Engineer: The target is large ribosomal subunit protein uL10 from Mesomycoplasma hyopneumoniae: MNVSFSIAPYFFKERRAKLNSFRKRKVEIVAEIDSLLKNSSSLAIVEYRGLTVNELEQLRKEFKSAGVLSKVYKNRLFKIAAENNGYLDLQTDLVGPNLFAFGTTDAIAPAKIIAKNAKEQPLLILKGGIYDNQVVSAAENALISALPSYTEALTMLASGLQSPLKQLAFGLKLLIDEQKITA

The starting design is a 69-residue minibinder with three helices: SDEIDELVAELLESGGGELYEEMKELFEEYMEYFEDEEDDEEDEEDEDEFSEVMADLAAMFAVLRALRN

Computed backbone of the complex, before any changes:
Amino acid sequence: MNVSFSIAPYFFKERRAKLNSFRKRKVEIVAEIDSLLKNSSSLAIVEYRGLTVNELEQLRKEFKSAGVLSKVYKNRLFKIAAENNGYLDLQTDLVGPNLFAFGTTDAIAPAKIIAKNAKEQPLLILKGGIYDNQVVSAAENALISALPSYTEALTMLASGLQSPLKQLAFGLKLLIDEQKITA
Amino acid sequence: SDEIDELVAELLESGGGELYEEMKELFEEYMEYFEDEEDDEEDEEDEDEFSEVMADLAAMFAVLRALRN
């Protein structure tokens, strides 16, 4: 190396810029997750360890057709966003390879789709999530996915609706309308 | 590697003090960033580029440590 020229400043400057861009990307991802948490009505977490690329793509396609946004995130980045939104109890589910499914128009759809697919693909594991701005466990998400359970044939018989909340609301409307007629 | 060879030569000519410490600091910052990652998540192009930079820094640091005894 000649005395009038040094590469050290350029080397360090370039490498620090790359590191800063990597750090900036992490901040951007956390901000993306934060926005999704605030604008979504529900979240369901599913572990997909062992699925083929084709199997995972089929699941994501089904989510997309139901209006559910699904994306793979690093658990550490998701944890940061969840803590910022007060969902501290969610951290126990943030282990292993997770797909994060956000419900906007139908809060039941994420859990229901996962549970449906898990019957044919036992490697899919429905975990906890968020429902009605509250952290829910895997057991609670499974219950949400299966609603309506016992009264399914009784209260939702005529409607054929798949959403438990929609079926309940529709059923109540029908009962009110029948009371009007008979009264 | 030509860039790394030139840097090593510069460090040897200068006695290596301040440049060695700056390189050590940069390597440690990269290691800290890397240790925050989970191994089982799918990587993007940025992560492949990160791994290449890490390999270059580690190799250069190992050579410099060997020369200092």

Where does it sit?

Analyst: Mainly along a helical stretch of the target, where nonpolar I7, A8, F11, F12, L19 and F22 lie among basic R15, R16, K18, R23, R25 and K26. It also reaches target K74 and R76. Every structure and outcome here is a computed prediction, with no measurement behind it.

Engineer: With that design as the baseline, how does E3Y+L7K+E22F fare?

Analyst: It scores below the baseline and has no reliable pose. Binder E3 loses the charge that pairs with target R15, and E22 becomes aromatic beside target F12. Binder L7 normally rests on target I7, A8 and F11, a nonpolar patch that probably suits lysine poorly, though no edit is isolated.

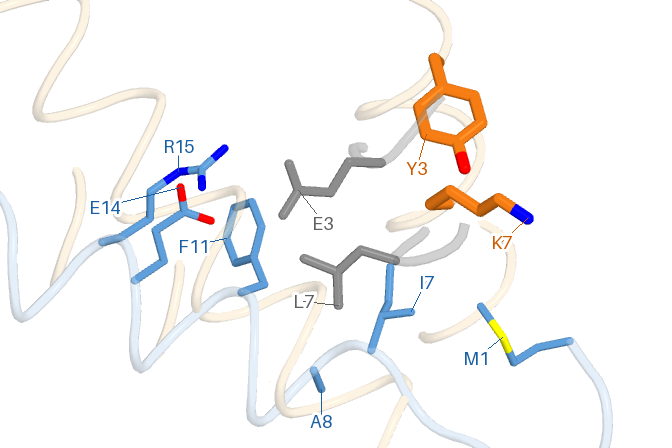
E3Y and L7K overlaid on the earlier pose near target I7, A8, F11 and R15, with old side chains gray, new ones orange and target residues blue. Here and below, any dashes link polar atoms that lie close in one sampled model; a bond that most other predictions lack is treated as absent in the text.

Engineer: What about L7K+Y30E+D36N?

Analyst: That also comes out behind, with its placement uncertain. Besides repeating L7K, it removes the binder's Y30 ring, which lies against target R15, L19 and F22, and neutralizes binder D36, the partner of target R76. Any of these could contribute.

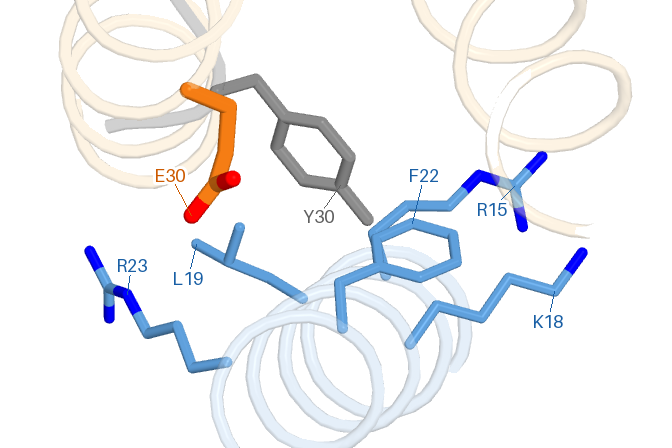
Y30E overlaid on the earlier pose, beside target R15, L19 and F22.

Engineer: And D36E+E41P+S51A?

Analyst: It scores above the baseline and replaces it. Binder position 36 trades its salt bridge to target R76 for a backbone hydrogen bond. The pose shifts: binder E37 now pairs with target R76 and binder E49 with target K26, while binder Y30 and F50 leave target F22. Neither P41 nor A51 holds a steady contact. Proline may restrain the binder's loop and alanine may favor its third helix, but the credit cannot be divided.

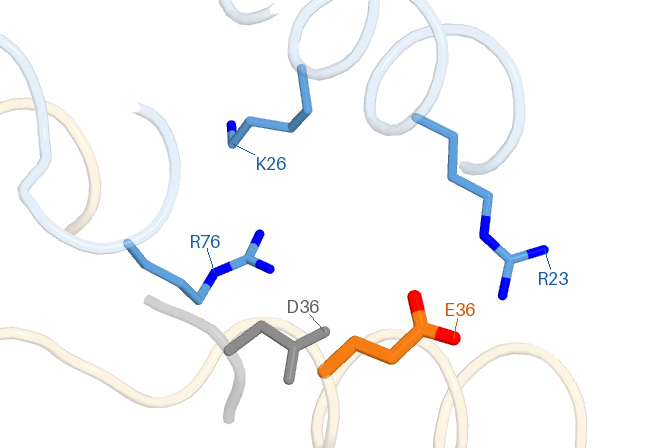
D36E with target R23, K26 and R76.

Engineer: From there, what does E3V+E22M+D40N do?

Analyst: It falls far behind in the prediction, and no dependable pose emerges. In the baseline, binder E3 pairs with target R15, binder E22 leans on target F12, and binder D40 grazes target N75. Removing three acids plausibly makes the binder a poorer match for this basic surface.

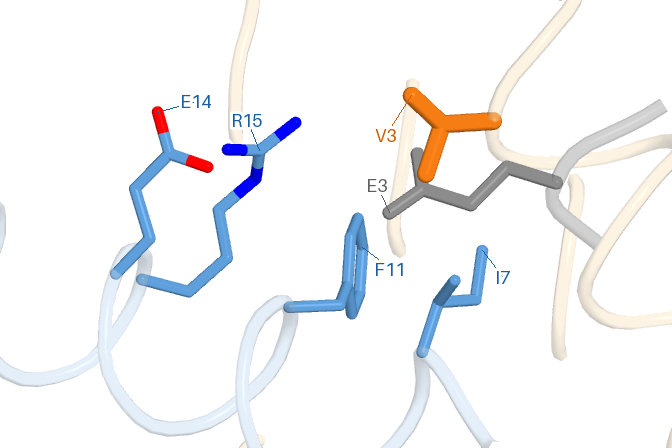
E3V with target I7, F11, E14 and R15.

Engineer: How about E10Y+Y30F+E49Y?

Analyst: This trial scores far below the baseline. Its pose is unclear, so only the old contacts offer clues. Binder E10 hydrogen-bonds to target S6 and the backbone of I7 and A8, as suits an acid at the start of a helix. Binder Y30 bonds to the target's R15 backbone, which phenylalanine's side chain cannot do, and binder E49 pairs with target K26. Each edit thus endangers a polar contact.

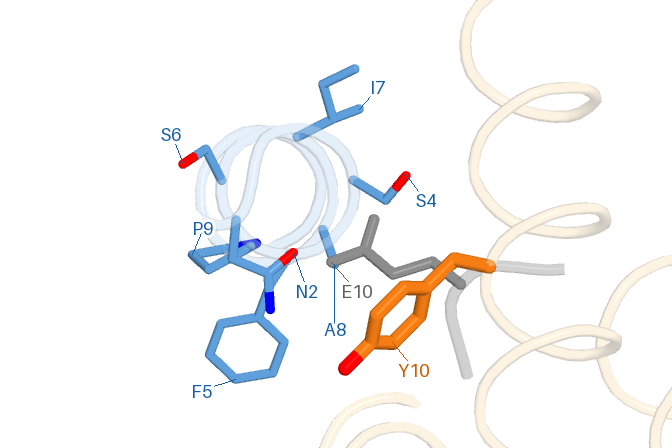
E10Y with target S6, I7, A8 and their neighbors.

Engineer: What happens with K24R+E42G+M54K?

Analyst: It comes out far ahead and becomes the baseline. Binder E42 gives up a salt bridge to target R49 and contact with target G96, and the glycine only brushes target Y48, V72 and K74. Yet binder E37 and D40 now settle against target K74, with D40 adding a backbone hydrogen bond. Glycine's flexibility may let the loop fit more closely. Binder positions 24 and 54 have no lasting target contact before or after, though they could act indirectly.

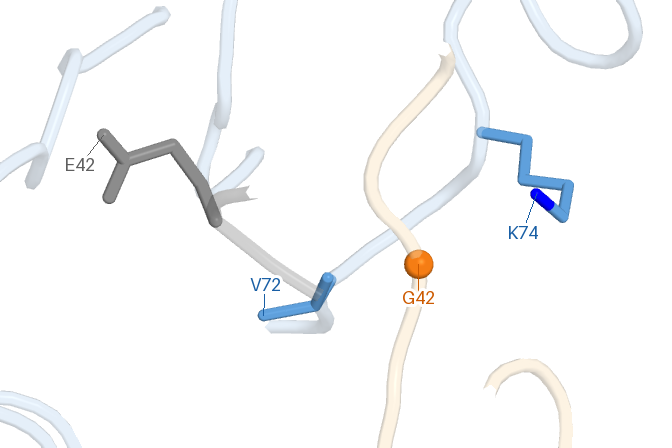
E42G near target V72 and K74, with the old binder overlaid on the new pose.

Engineer: What does E3L+E21A+F27Y give?

Analyst: It scores level with the baseline, so it is not kept. Leucine at binder position 3 touches target F11 as the glutamate does, and positions 21 and 27 stay off the interface. Binder E10 gains contact with target I7 and binder E22 pairs with target R16, without evident benefit.

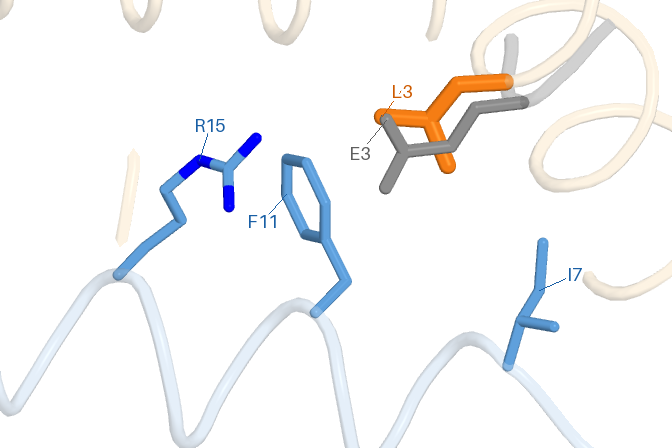
E3L with target I7, F11 and R15.

Engineer: And E6L+E37D+E45W?

Analyst: The prediction puts it far behind. Binder L6 still touches target I7. The shorter D37 pairs with target K26 but loses the salt bridge and backbone hydrogen bond to target K74. Binder W45 lies on target F22 instead of pairing with R25, and binder D43 and D46 lose their bridges to that arginine too. The new aromatic contact apparently cannot replace this charged network.

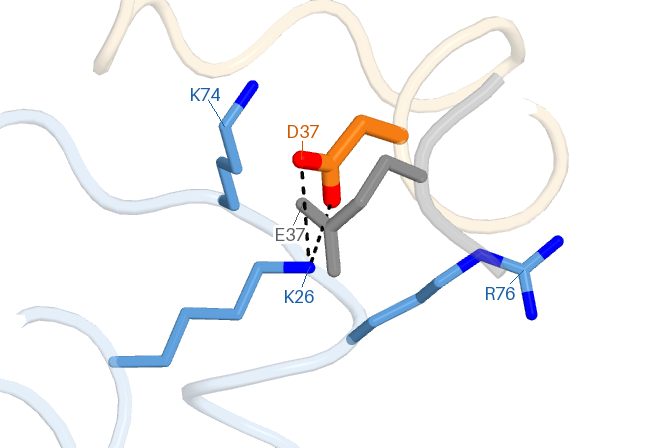
E37D with target K26, K74 and R76.

Engineer: How does Y30L+D40Q+D56Q compare?

Analyst: It scores far below the baseline and cannot be placed with confidence. Leucine lacks binder Y30's ring and hydroxyl. Binder D40 by now hydrogen-bonds along target K74, N75 and R76, while binder D56 pairs with target R15 and K18. Glutamine is longer and uncharged, so it may serve neither role.

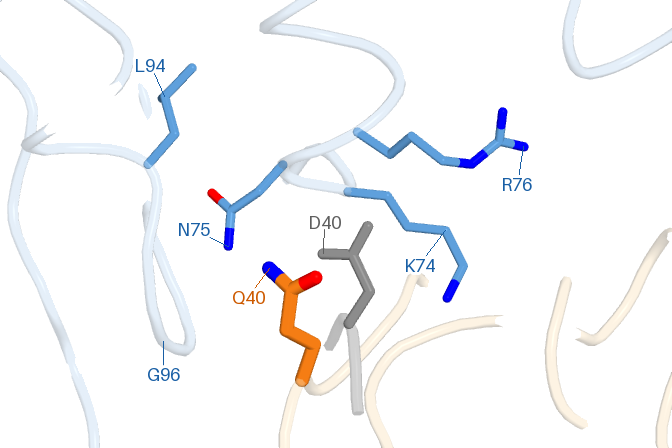
D40Q overlaid on the earlier pose, near target K74, N75 and R76.

Engineer: What about I4V+A59V+R68A?

Analyst: It comes out ahead, and all three edits carry forward. Binder V59 reaches target F11, which alanine does not steadily touch, and binder E22 gains a salt bridge to target R16. Binder positions 4 and 68 remain outside the interface. Extra nonpolar cover for the target's F11 ring is a reasonable explanation, although A59V is not tested alone.

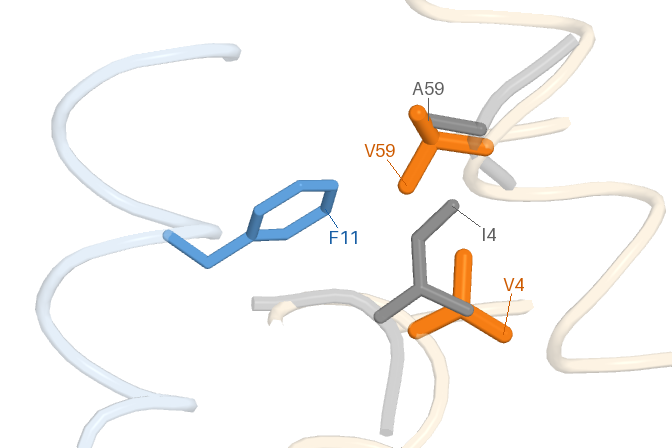
A59V and I4V, shown with target F11.

Engineer: On that baseline, how does E6N+D40W+E45D do?

Analyst: It lands far behind. Binder N6 only skims target I7, and the shorter D45 no longer reaches target R25. Binder W40 hardly meets target K74 and loses the aspartate's hydrogen bonds, while neighboring P41 leaves target G96 and P97. Tryptophan may be too bulky for this loop arrangement.

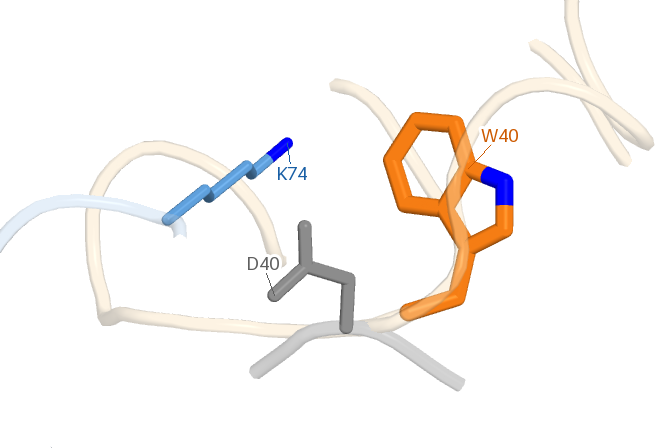
D40W near target K74, with the old binder overlaid on the new pose.

Engineer: And L11I+L12K+M23L?

Analyst: The result is about even, and the baseline stays. Binder L23 keeps methionine's contact with target F12 but not F11. Binder position 11 loses a marginal touch on target A8, and position 12 has no steady contact either way. These contacts seem to tolerate modest rearrangement.

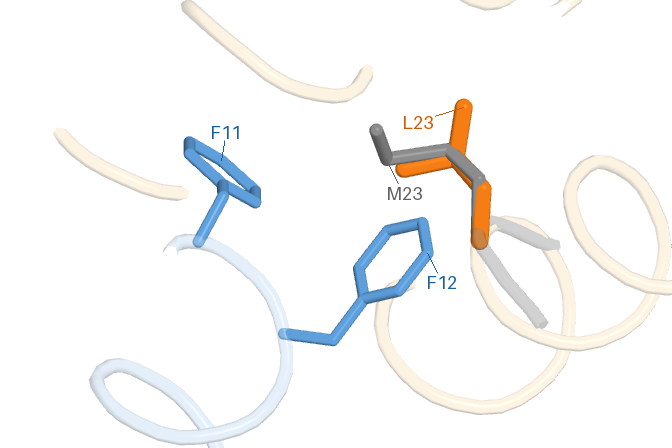
M23L with target F11 and F12.

Engineer: What comes of Y30R+Y33W+P41V?

Analyst: It scores far below the baseline, with no trustworthy pose. The two binder tyrosines together cover target R15, L19, F22 and R23, and Y33 hydrogen-bonds to target K26. Arginine brings positive charge to a basic surface, tryptophan needs more room, and valine removes the proline resting on target G96 and P97. Each is a plausible cause.

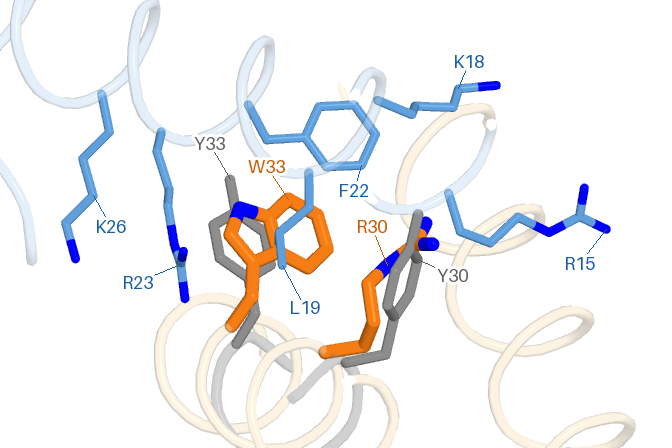
Y30R and Y33W with target R15, L19, F22, R23 and K26.

Engineer: How does R24K+P41E+G42E turn out?

Analyst: Far behind in the prediction. Neither new glutamate holds on to the target, so binder P41's contact with target G96 and P97 disappears. Binder E37 also loses its packing and backbone hydrogen bond with target K74, while position 24 stays out of contact. This supports the idea that loop shape matters more here than added negative charge.

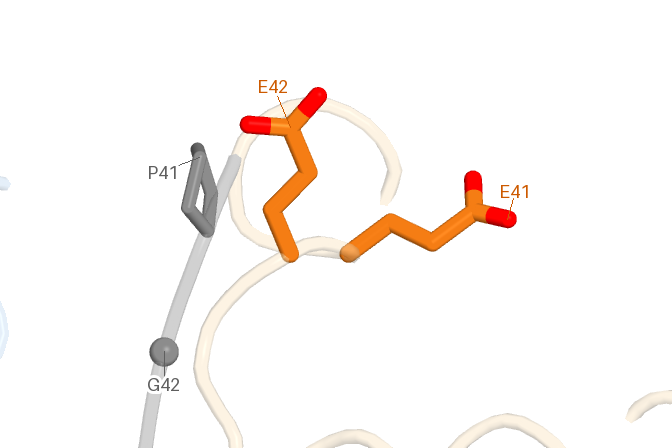
P41E and G42E, with the old binder overlaid on the new pose and no target residue near enough to draw.

Engineer: What about E6R+Y33F+D40E?

Analyst: It scores below the baseline. Binder R6 still touches target I7. Binder F33 keeps the ring contacts but loses the hydrogen bond to target K26. Binder E40 still bonds to the backbone of target N75 and R76, but both it and E37 lose their backbone bonds to target K74. Keeping the acid may explain why the drop is smaller than in the other trials that alter D40, though the accompanying edits differ.

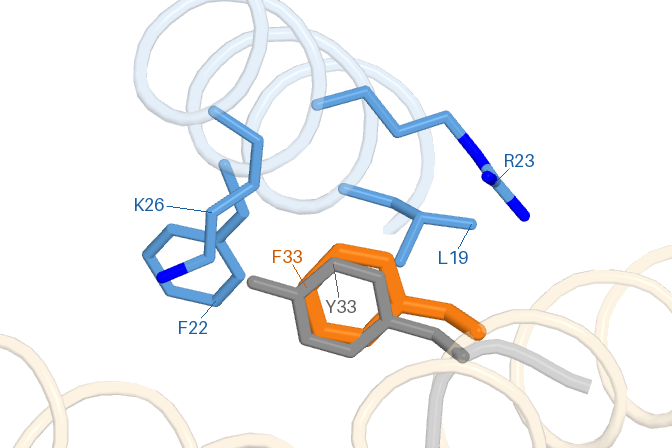
Y33F with target L19, F22, R23 and K26.

Engineer: And E13L+L19F+D40T?

Analyst: That one comes out far behind. Binder F19 lies against target A8, P9 and F12, where leucine makes only glancing contact, and binder L13 stays off the target. Binder T40 keeps a backbone bond to target K74 and touches G96, but loses the bonds to target N75 and R76. Binder E37 loses contacts with target K74 as E38 moves in. The disturbed loop probably outweighs the added packing.

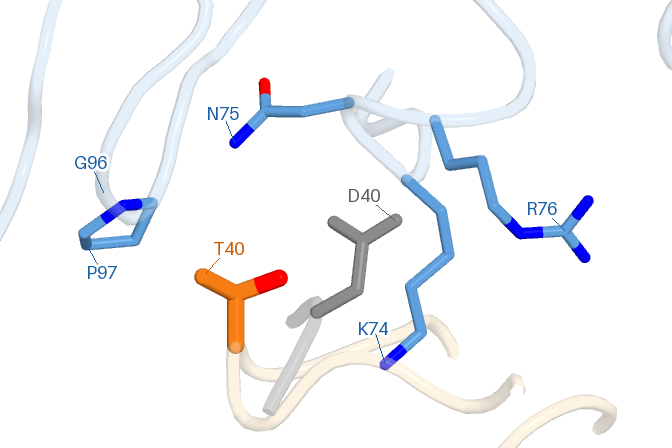
D40T with target K74, N75, R76, G96 and P97.

Engineer: How does E3Y+E10L+D43L fare?

Analyst: It scores far below the baseline. Binder Y3 still touches target F11 and binder L43 still touches target V72, but the salt bridges to target R15 and R25 are gone. Binder L10 cannot make glutamate's hydrogen bonds to target S6, I7 and A8. Nonpolar contact seems a poor substitute for these acids taken together.

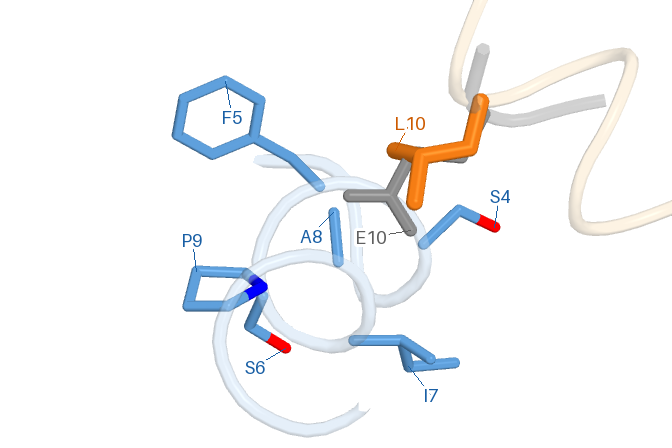
E10L with target S6, I7, A8 and their neighbors.

Engineer: Which design is best overall?

Analyst: The one combining D36E+E41P+S51A, K24R+E42G+M54K and I4V+A59V+R68A. It scores far above the start, with a confidently predicted interface: SDEVDELVAELLESGGGELYEEMRELFEEYMEYFEEEEDDPGDEEDEDEFAEVKADLAVMFAVLRALAN

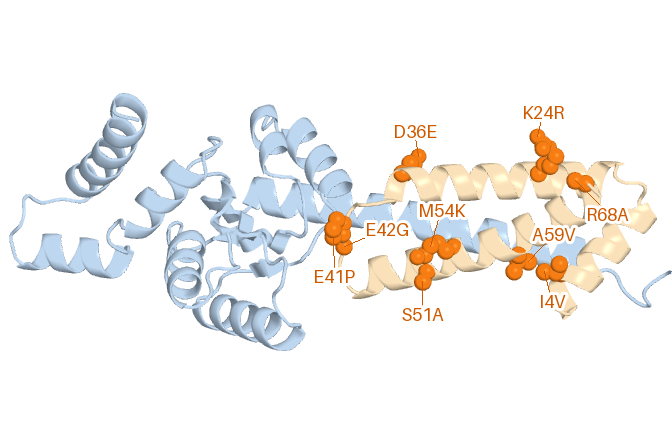
The final complex, with the target pale blue, the binder pale orange and side chains that differ from the start as orange spheres.

Engineer: So what does this target want from a binder?

Analyst: The predictions favor a nonpolar strip bordered by well-placed acids, though grouped edits leave individual roles inferred. Binder L7, M23, L26, V59 and M60 cover the patch around target F11 and F12. Tyrosines at binder positions 30 and 33 supply both packing and hydrogen bonds around target L19.

Among the acids, binder E10 meets the start of the target helix, and D56 pairs with target R15 and K18. Binder D43, E45, D46 and E49 surround target R25, while binder E37 and D40 hold target K74 to R76, apparently helped by proline and glycine at 41 and 42.

Designs with leucine at binder position 3 or 23 score level. The predictions disfavor those that put charge at 7 or 30, replace E10 or D40, shorten E37 or E45, or trade the loop's proline and glycine for more acids.